Mutations in a Minibinder Directed at GrpE

The target was protein GrpE from the Patescibacteria group.

Target sequence: MTKTNKTKKAISKTKDIATKSTIQSLQDRLNRSLADYANLEKRIENQRQLYATLAVTSLFDKLLTVLDDFFVVQNNIKNQGLDMALQKLSKFLASEGLEEIEAVGCQFDPATMDCVEVIRGKNNHVLAVRQKGYKLNGQIIRPVKVVVGQSNKKIQKS

Starting minibinder sequence: MTIRDEMREMLREERERYLRLFGGPDSPAARAMLAFVDRAMRIVDGDAPPDEPFPAVLLLQFLRFVERRRAARR

Co-folded model of the target and the binder:
Amino acid sequence: MTKTNKTKKAISKTKDIATKSTIQSLQDRLNRSLADYANLEKRIENQRQLYATLAVTSLFDKLLTVLDDFFVVQNNIKNQGLDMALQKLSKFLASEGLEEIEAVGCQFDPATMDCVEVIRGKNNHVLAVRQKGYKLNGQIIRPVKVVVGQSNKKIQKS
Amino acid sequence: MTIRDEMREMLREERERYLRLFGGPDSPAARAMLAFVDRAMRIVDGDAPPDEPFPAVLLLQFLRFVERRRAARR
Repeated sequence: MTKTNKTKKAISKTKDIATKSTIQSLQDRLNRSLADYANLEKRIENQRQLYATLAVTSLFDKLLTVLDDFFVVQNNIKNQGLDMALQKLSKFLASEGLEEIEAVGCQFDPATMDCVEVIRGKNNHVLAVRQKGYKLNGQIIRPVKVVVGQSNKKIQKS
Repeated sequence: MTIRDEMREMLREERERYLRLFGGPDSPAARAMLAFVDRAMRIVDGDAPPDEPFPAVLLLQFLRFVERRRAARR
């Protein structure tokens, strides 16, 4: 049985060395996996905010199109009753958190505005609104479509 | 074609549109818009902090981009 004891000691020492290396490798993998899970949680929460924005935008798309149509009628027909009705509607929508994005006279801001036209004018400023933009509870659901001024350059036309 | 590939294509189209509108990259408004698009491209490519949200304006434009492409396939 003496031969068996020598063999067990040599195997035990080799196994201890391999076990320590394996444990360190597993610990490194575990630490990376825990970091990956924390990053995944942040990504999931960001995606949930994204999906909430998309769902609200989809719900309000038709409403905003109807609002645009009413404002077109208002601009073409001078009618006090229509003006008062739209003001009342706008106040109601604002009380529900749907607010128009103010843009005329402001500097161009790509976070809230989509430039659809550039004309000569005050540099980097919104000169006109082509389509109203809206926030719902602070979240942009439609950017403002704006005309931006450029003071000394012409748009090359092809 | 993946969603990431479609987002890249939309962002490239937006970049080209703004370059045409401003007549190049040099005006303050052009630089602001191009930086905004380039930041979104880094998010799509995985080169941004994990807690940086995709810009809401460009996501709304992506939704319309997808709708236009689906309508064109009819």

All structures, and all verdicts on whether binding rose, fell or stayed level, came from computation rather than measurement.

1. F22→E rendered the binder far less potent at binding the target, as predicted. In the parent, F22 of the binder's first helix lay against target C115 and V118, and its backbone hydrogen-bonded to target Q150. The mutant could not be placed reliably on the target, so its contacts were unknown. A charged carboxylate was probably a poor substitute for a phenyl ring on this nonpolar patch. The starting design remained the parent.

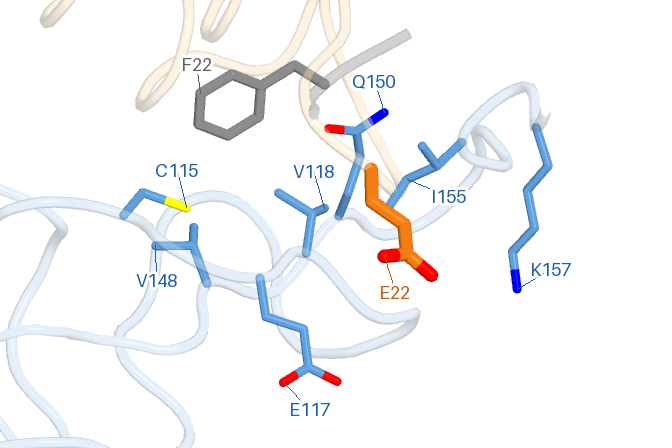
F22→E is shown near target C115, V118 and Q150, with the mutant laid onto the parent's pose, the old side chain gray, the new one orange and target residues blue. In every panel, a dashed line is a polar contact in that particular model; the text follows the consensus of the predictions, so the two can differ.

2. With F65→W, the binder was predicted to grip the target better. Neither ring at this position in the third helix made a lasting contact with the target, so the contacts did not explain the gain. The larger indole may have acted indirectly, through packing within the binder. This mutant became the parent.

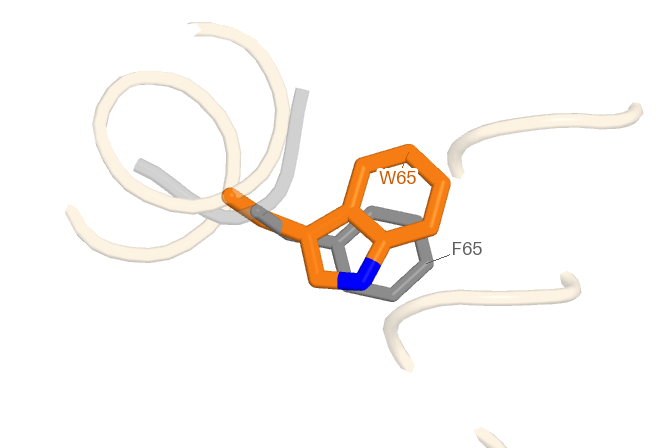
F65→W is shown with no target residue close enough to be drawn.

3. Computationally, the binder carrying Y18→V/S27→N/L63→R bound favorably compared with the parent. In the first helix, V18 gave up the tyrosine's hydrogen bond to target D114. In the following loop, N27 kept the serine's hydrogen bond and packing with target Q150, and its amide reached target N123 and the G149 backbone as well. In the third helix, L63 had rested on target L54, whereas R63 packed and hydrogen-bonded with target T57 and formed a salt bridge with target D61. The pose shifted, moving binder M33 from target P110 to C115. The new polar contacts plausibly helped, although no mutation could be credited alone. All three were carried into the new parent.

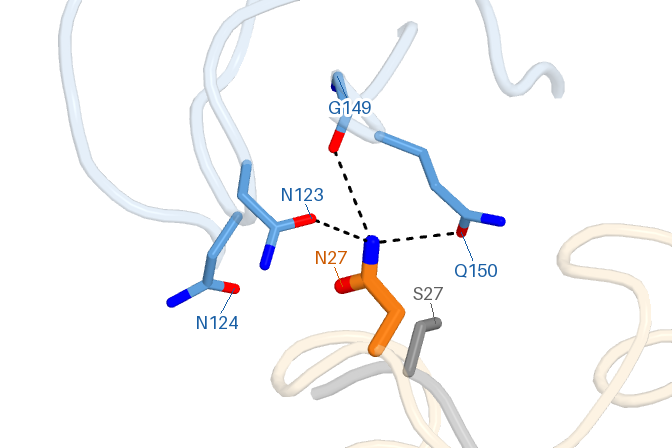
S27→N is shown with target N123, N124, G149 and Q150.

4. For the M33→Q mutant, the predicted affinity declined. M33, in the second helix, had packed against target F108 and C115. Glutamine stayed on F108 but touched P110 in place of C115. Elsewhere, binder V57 gained target I140, while binder Q61 lost its hydrogen bond to target D114. An amide probably suited these nonpolar surroundings less well than a thioether did. The parent was kept.

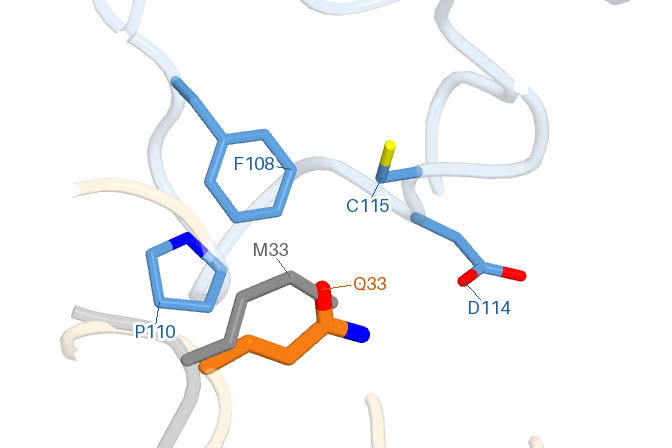
M33→Q is shown with target F108, P110, D114 and C115.

5. Introduced into the parent, L21→G/M33→R/Q61→N produced a large loss in predicted binding. Glycine removed a first-helix side chain that had covered target C115 through V118. R33 traded nonpolar packing for a salt bridge with target D114, while the shorter N61 in the third helix no longer bonded to that aspartate. As the pose moved, binder R17 lost its hydrogen bond to the target C115 backbone, and F22 lost its hold on target V118 and Q150. The blame could not be divided, but the new salt bridge evidently did not compensate. The parent stood.

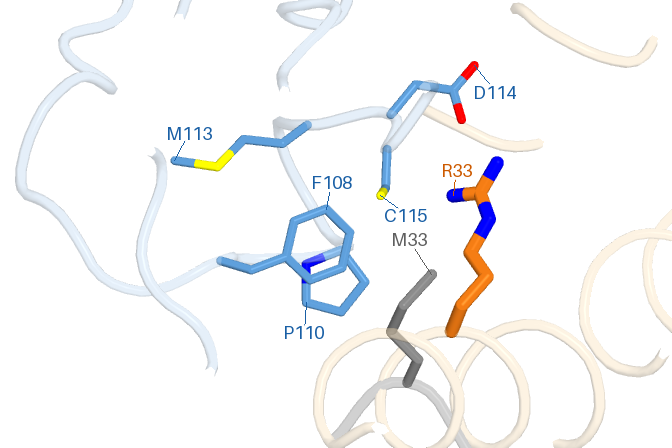
M33→R is shown with target F108, P110, D114 and C115.

6. R4→K/E14→H/L21→F, all in the first helix, left the binder much less potent in the prediction. K4 lost the arginine's packing against target Y37, and H14 removed a negative charge near target D114 without making a contact of its own. F21 retained target C115 and V116 but not E117 or V118. The binder shifted, breaking the hydrogen bonds from its R17, F22 and N27 to target C115, Q150 and N123, respectively. A rigid ring may have fitted less well than leucine, though its effect was not isolated. None of the mutations was kept.

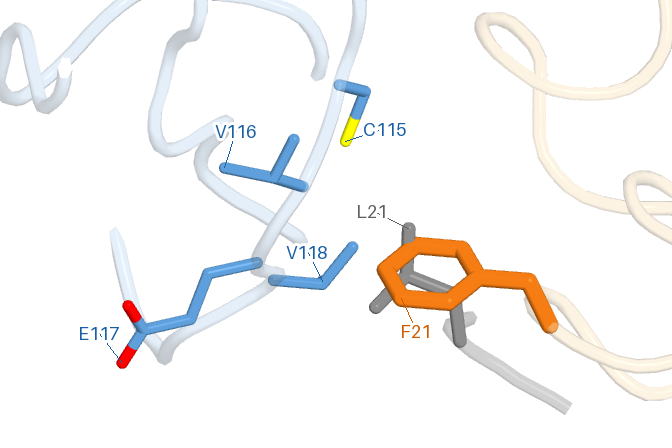
L21→F is shown with target C115, V116, E117 and V118.

7. With V44→T/R63→Y/R64→H, the modelled grip on the target was about the same. Position 44, in the second helix, stayed clear of the target. R63 and its neighbor R64 had each formed a salt bridge with target D61. Y63 instead lay along target L54, T57 and S58, and H64 only grazed T57 and D61. Aromatic packing may have made up for the lost charge pairs, suggesting that this target helix could be engaged in either way. The parent was unchanged.

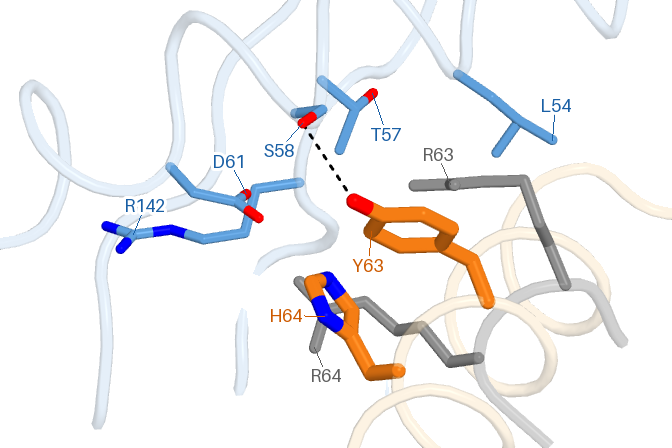
R63→Y/R64→H is shown with target L54, T57, S58 and D61.

8. The binder carrying V18→Y was computed to bind comparably to the parent. Where valine had made no persistent contact, the restored tyrosine packed against target F108 and C115 and hydrogen-bonded to D114 and the C115 backbone. The pose adjusted, however. Binder M33 moved from target C115 to P110, L21 lost target E117, and N27 lost its hydrogen bond to target Q150, while V57 and R63 gained some packing. Gains and losses apparently cancelled. This reversion also suggested that the improvement in mutant 3 had come from N27, R63 or both. The parent retained V18.

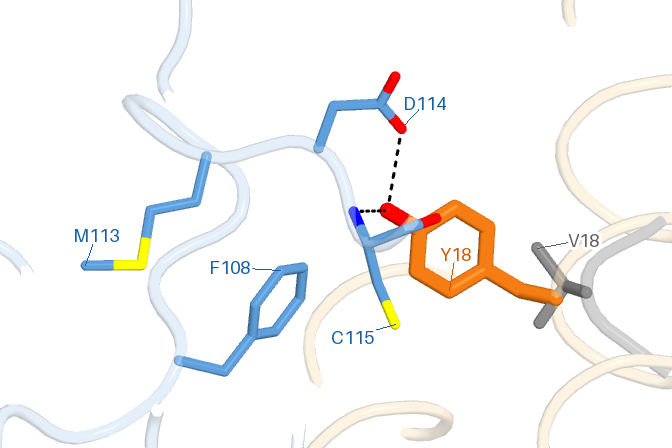
V18→Y is shown with target F108, M113, D114 and C115.

9. For the A48→F/E52→Q/R64→I mutant, the computed affinity fell sharply. In the loop before the third helix, position 48 made no stable contact with either side chain, and Q52 lost the glutamate's faint touch on target R43. Isoleucine could not maintain the salt bridge from R64 to target D61. In the altered pose, binder L59 gained target L54, but N27 came away from target Q150. Since mutant 7 had tolerated losing the same salt bridge, that loss alone was an uncertain explanation. The parent was retained.

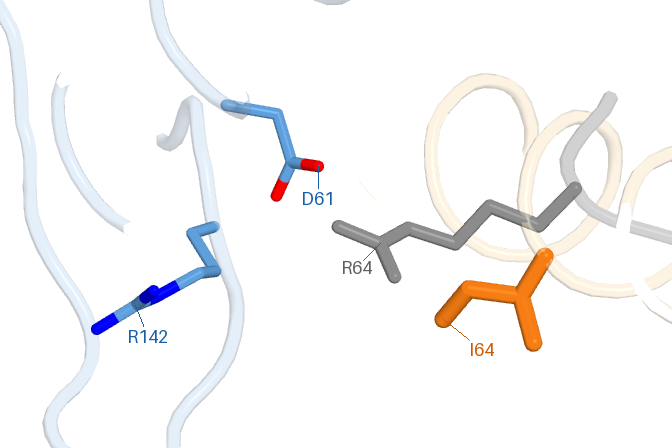
R64→I is shown with target D61 and R142.

10. Placed in the parent, Q61→M produced a large loss in modelled binding. The binder's glutamine had hydrogen-bonded to target D114, whereas methionine merely brushed it. The two side chains are similar in size, but a thioether cannot donate a hydrogen bond as an amide does. This single mutation therefore suggested that D114 needed a polar partner here, and the failure of N61 to bond in mutant 5 hinted that reach also mattered. Q61 was kept.

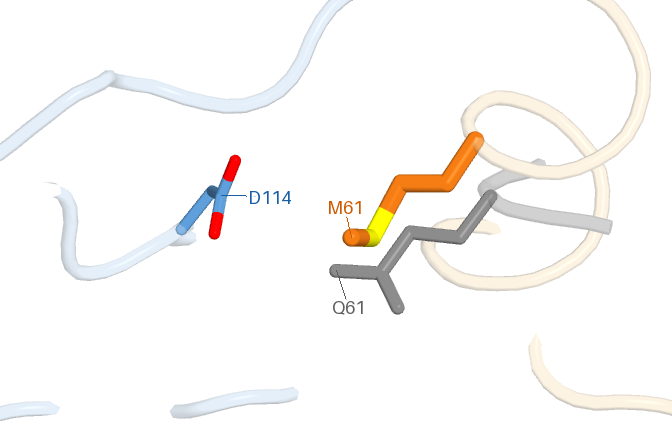
Q61→M is shown with target D114.

11. D5→E/F36→N/D47→S rendered the binder neither more nor less potent in the model. Position 5 in the first helix and loop position 47 had no regular partner on the target before or after. F36, in the second helix, had rested on target P110 and A111, while asparagine scarcely reached P110. Although the pose shifted, the ring's packing appeared dispensable. The parent did not change.

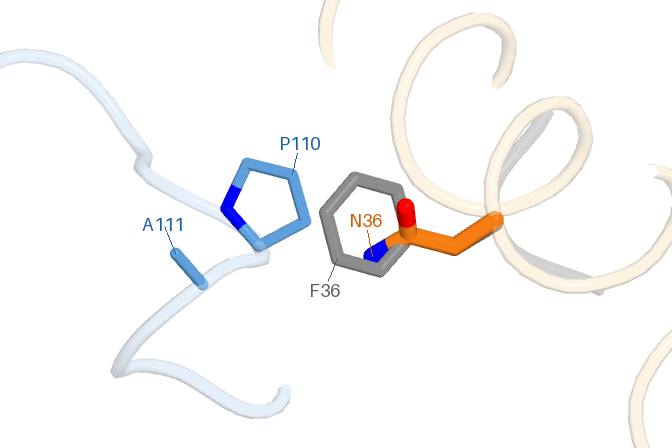
F36→N is shown with target P110 and A111.

12. With L60→T, the binder was expected to grip the target worse. L60, in the third helix, had packed against target I140 and I141. Threonine left both and touched target P143 instead. Binder R63 gained target S58, and N27 lost its packing against target Q150. The shorter, more polar side chain probably could not cover the isoleucines as leucine had. The mutation was discarded.

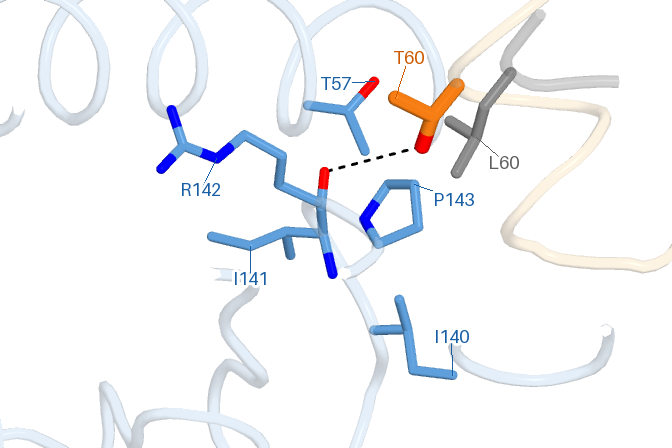
L60→T is shown with target I140, I141 and P143.

13. Computationally, the binder carrying R17→Y/G46→A/L60→A bound very unfavorably compared with the parent. R17, in the first helix, had formed a salt bridge with target D114 and a hydrogen bond to the C115 backbone. Loop residue G46 had lightly touched target D36, and L60 had covered target I140 and I141. No dependable pose emerged for the mutant. Removing the positive charge and shortening the leucine were both plausible causes, the latter in keeping with mutant 12, but they could not be separated. The parent stood.

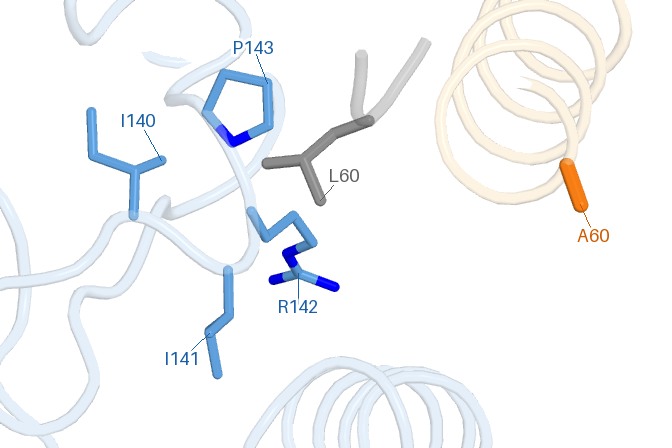
L60→A is shown near target I140, I141 and P143, with the mutant laid onto the parent's pose.

14. For the R4→N/F36→Y/I43→V mutant, the predicted affinity held steady. N4 gave up the contact with target Y37, and Y36 preserved the ring's packing against target P110 and A111. Binder position 43, in the second helix, remained off the interface, while L59 picked up target L54. The R4 contact thus seemed expendable, making its loss an unlikely cause of the decline in mutant 6. The parent was kept.

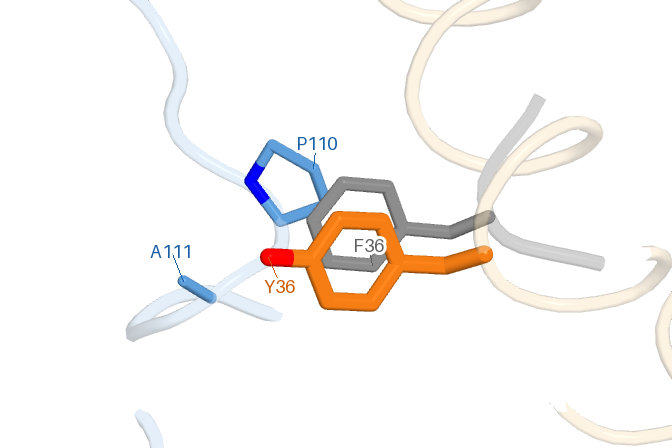
F36→Y is shown with target P110 and A111.

15. Introduced into the parent, D5→E/F36→E/P50→E produced no net change in computed binding. E5 again found no partner, and E36 kept target P110 but not A111. The backbone of loop residue P50 had hydrogen-bonded to target R43, whereas E50 only skimmed target K42. Binder I3 gained packing with target Y51, and L59 with target T53 and L54, which may have offset these losses. Unlike position 22, position 36 accommodated glutamate in place of phenylalanine, at least in this combination. The mutations were not adopted.

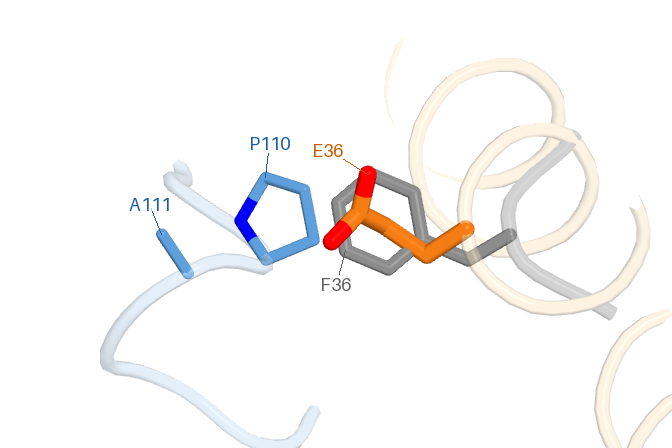
F36→E is shown with target P110 and A111.

16. F22→W made the binder far less potent, according to the prediction. The indole still lay against target C115 and V118 and extended to V148 and Q150, but the backbone hydrogen bond to Q150 was gone. The pose shifted, separating binder N27 from target Q150 and binder P28 from target N124. The larger ring probably gained its packing by displacing the neighboring loop. Together with mutant 1, this suggested that the site selected for size as well as nonpolar character. F22 was retained.

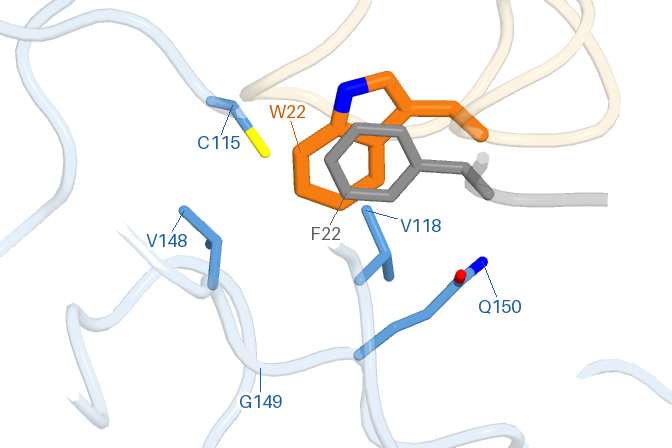
F22→W is shown with target C115, V118, V148 and Q150.

17. With A32→G/F36→L/P50→L, the predicted grip was about the same. Losing the methyl group at position 32 in the second helix reduced its packing against target P110 to a slight touch. L36 held P110 but not A111. Binder L50 preserved the hydrogen bond to target R43, which ran through the backbone and so did not require proline, and binder L59 gained target L54. The surface around P110 again appeared permissive, and the parent was unchanged.

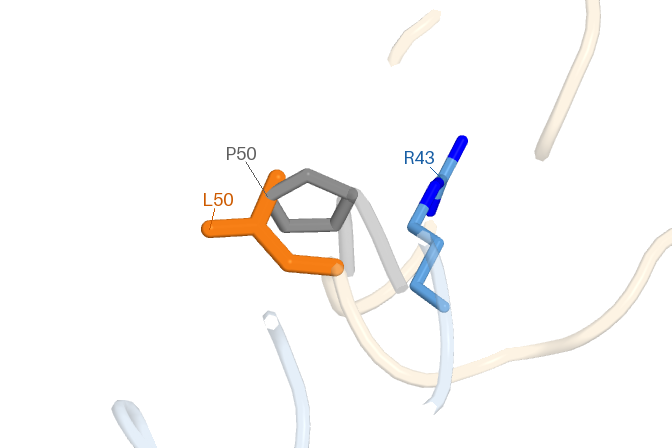
P50→L is shown with target R43, with the parent laid onto the mutant's pose.

The best design overall was mutant 3, which carried Y18→V/S27→N/L63→R/F65→W relative to the start. It was predicted to bind better than the starting design, and its interface was modelled with confidence.

Final sequence: MTIRDEMREMLREERERVLRLFGGPDNPAARAMLAFVDRAMRIVDGDAPPDEPFPAVLLLQFRRWVERRRAARR

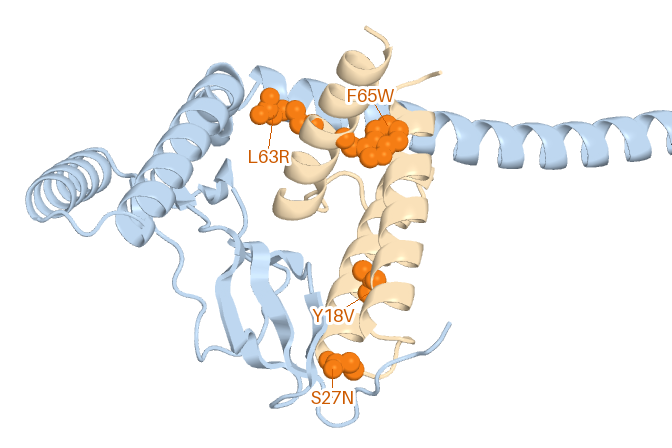
The final complex is shown with the target pale blue, the binder pale orange and the side chains that differ from the start as orange spheres.

Against this target, the predictions favored well-fitted nonpolar side chains arranged around a polar contact with target D114. Single mutations gave the clearest support to binder F22 on target C115 and V118, M33 on target F108 and C115, L60 on target I140 and I141, and Q61 as a hydrogen-bond donor to D114. Binder L21 along target C115 to V118 and R17 opposite D114 also appeared worth preserving, although both were changed only in combinations.

At the margins, the predictions favored the combination of N27, bonded to target N123, G149 and Q150, with R63 against target T57 and D61. Binder Y63 with H64 served about as well as the two arginines, and W65 was preferred for reasons the contacts did not reveal. Binder positions 4, 18, 32, 36 and 50 tolerated substitution, position 36 most broadly.

The changes that the predictions disfavored were charge or extra bulk at binder position 22, polar replacements at 33, shorter side chains at 60 and loss of the hydrogen bond from 61. New contacts brought no predicted benefit when they came with a shift that loosened the binder's hold around target Q150.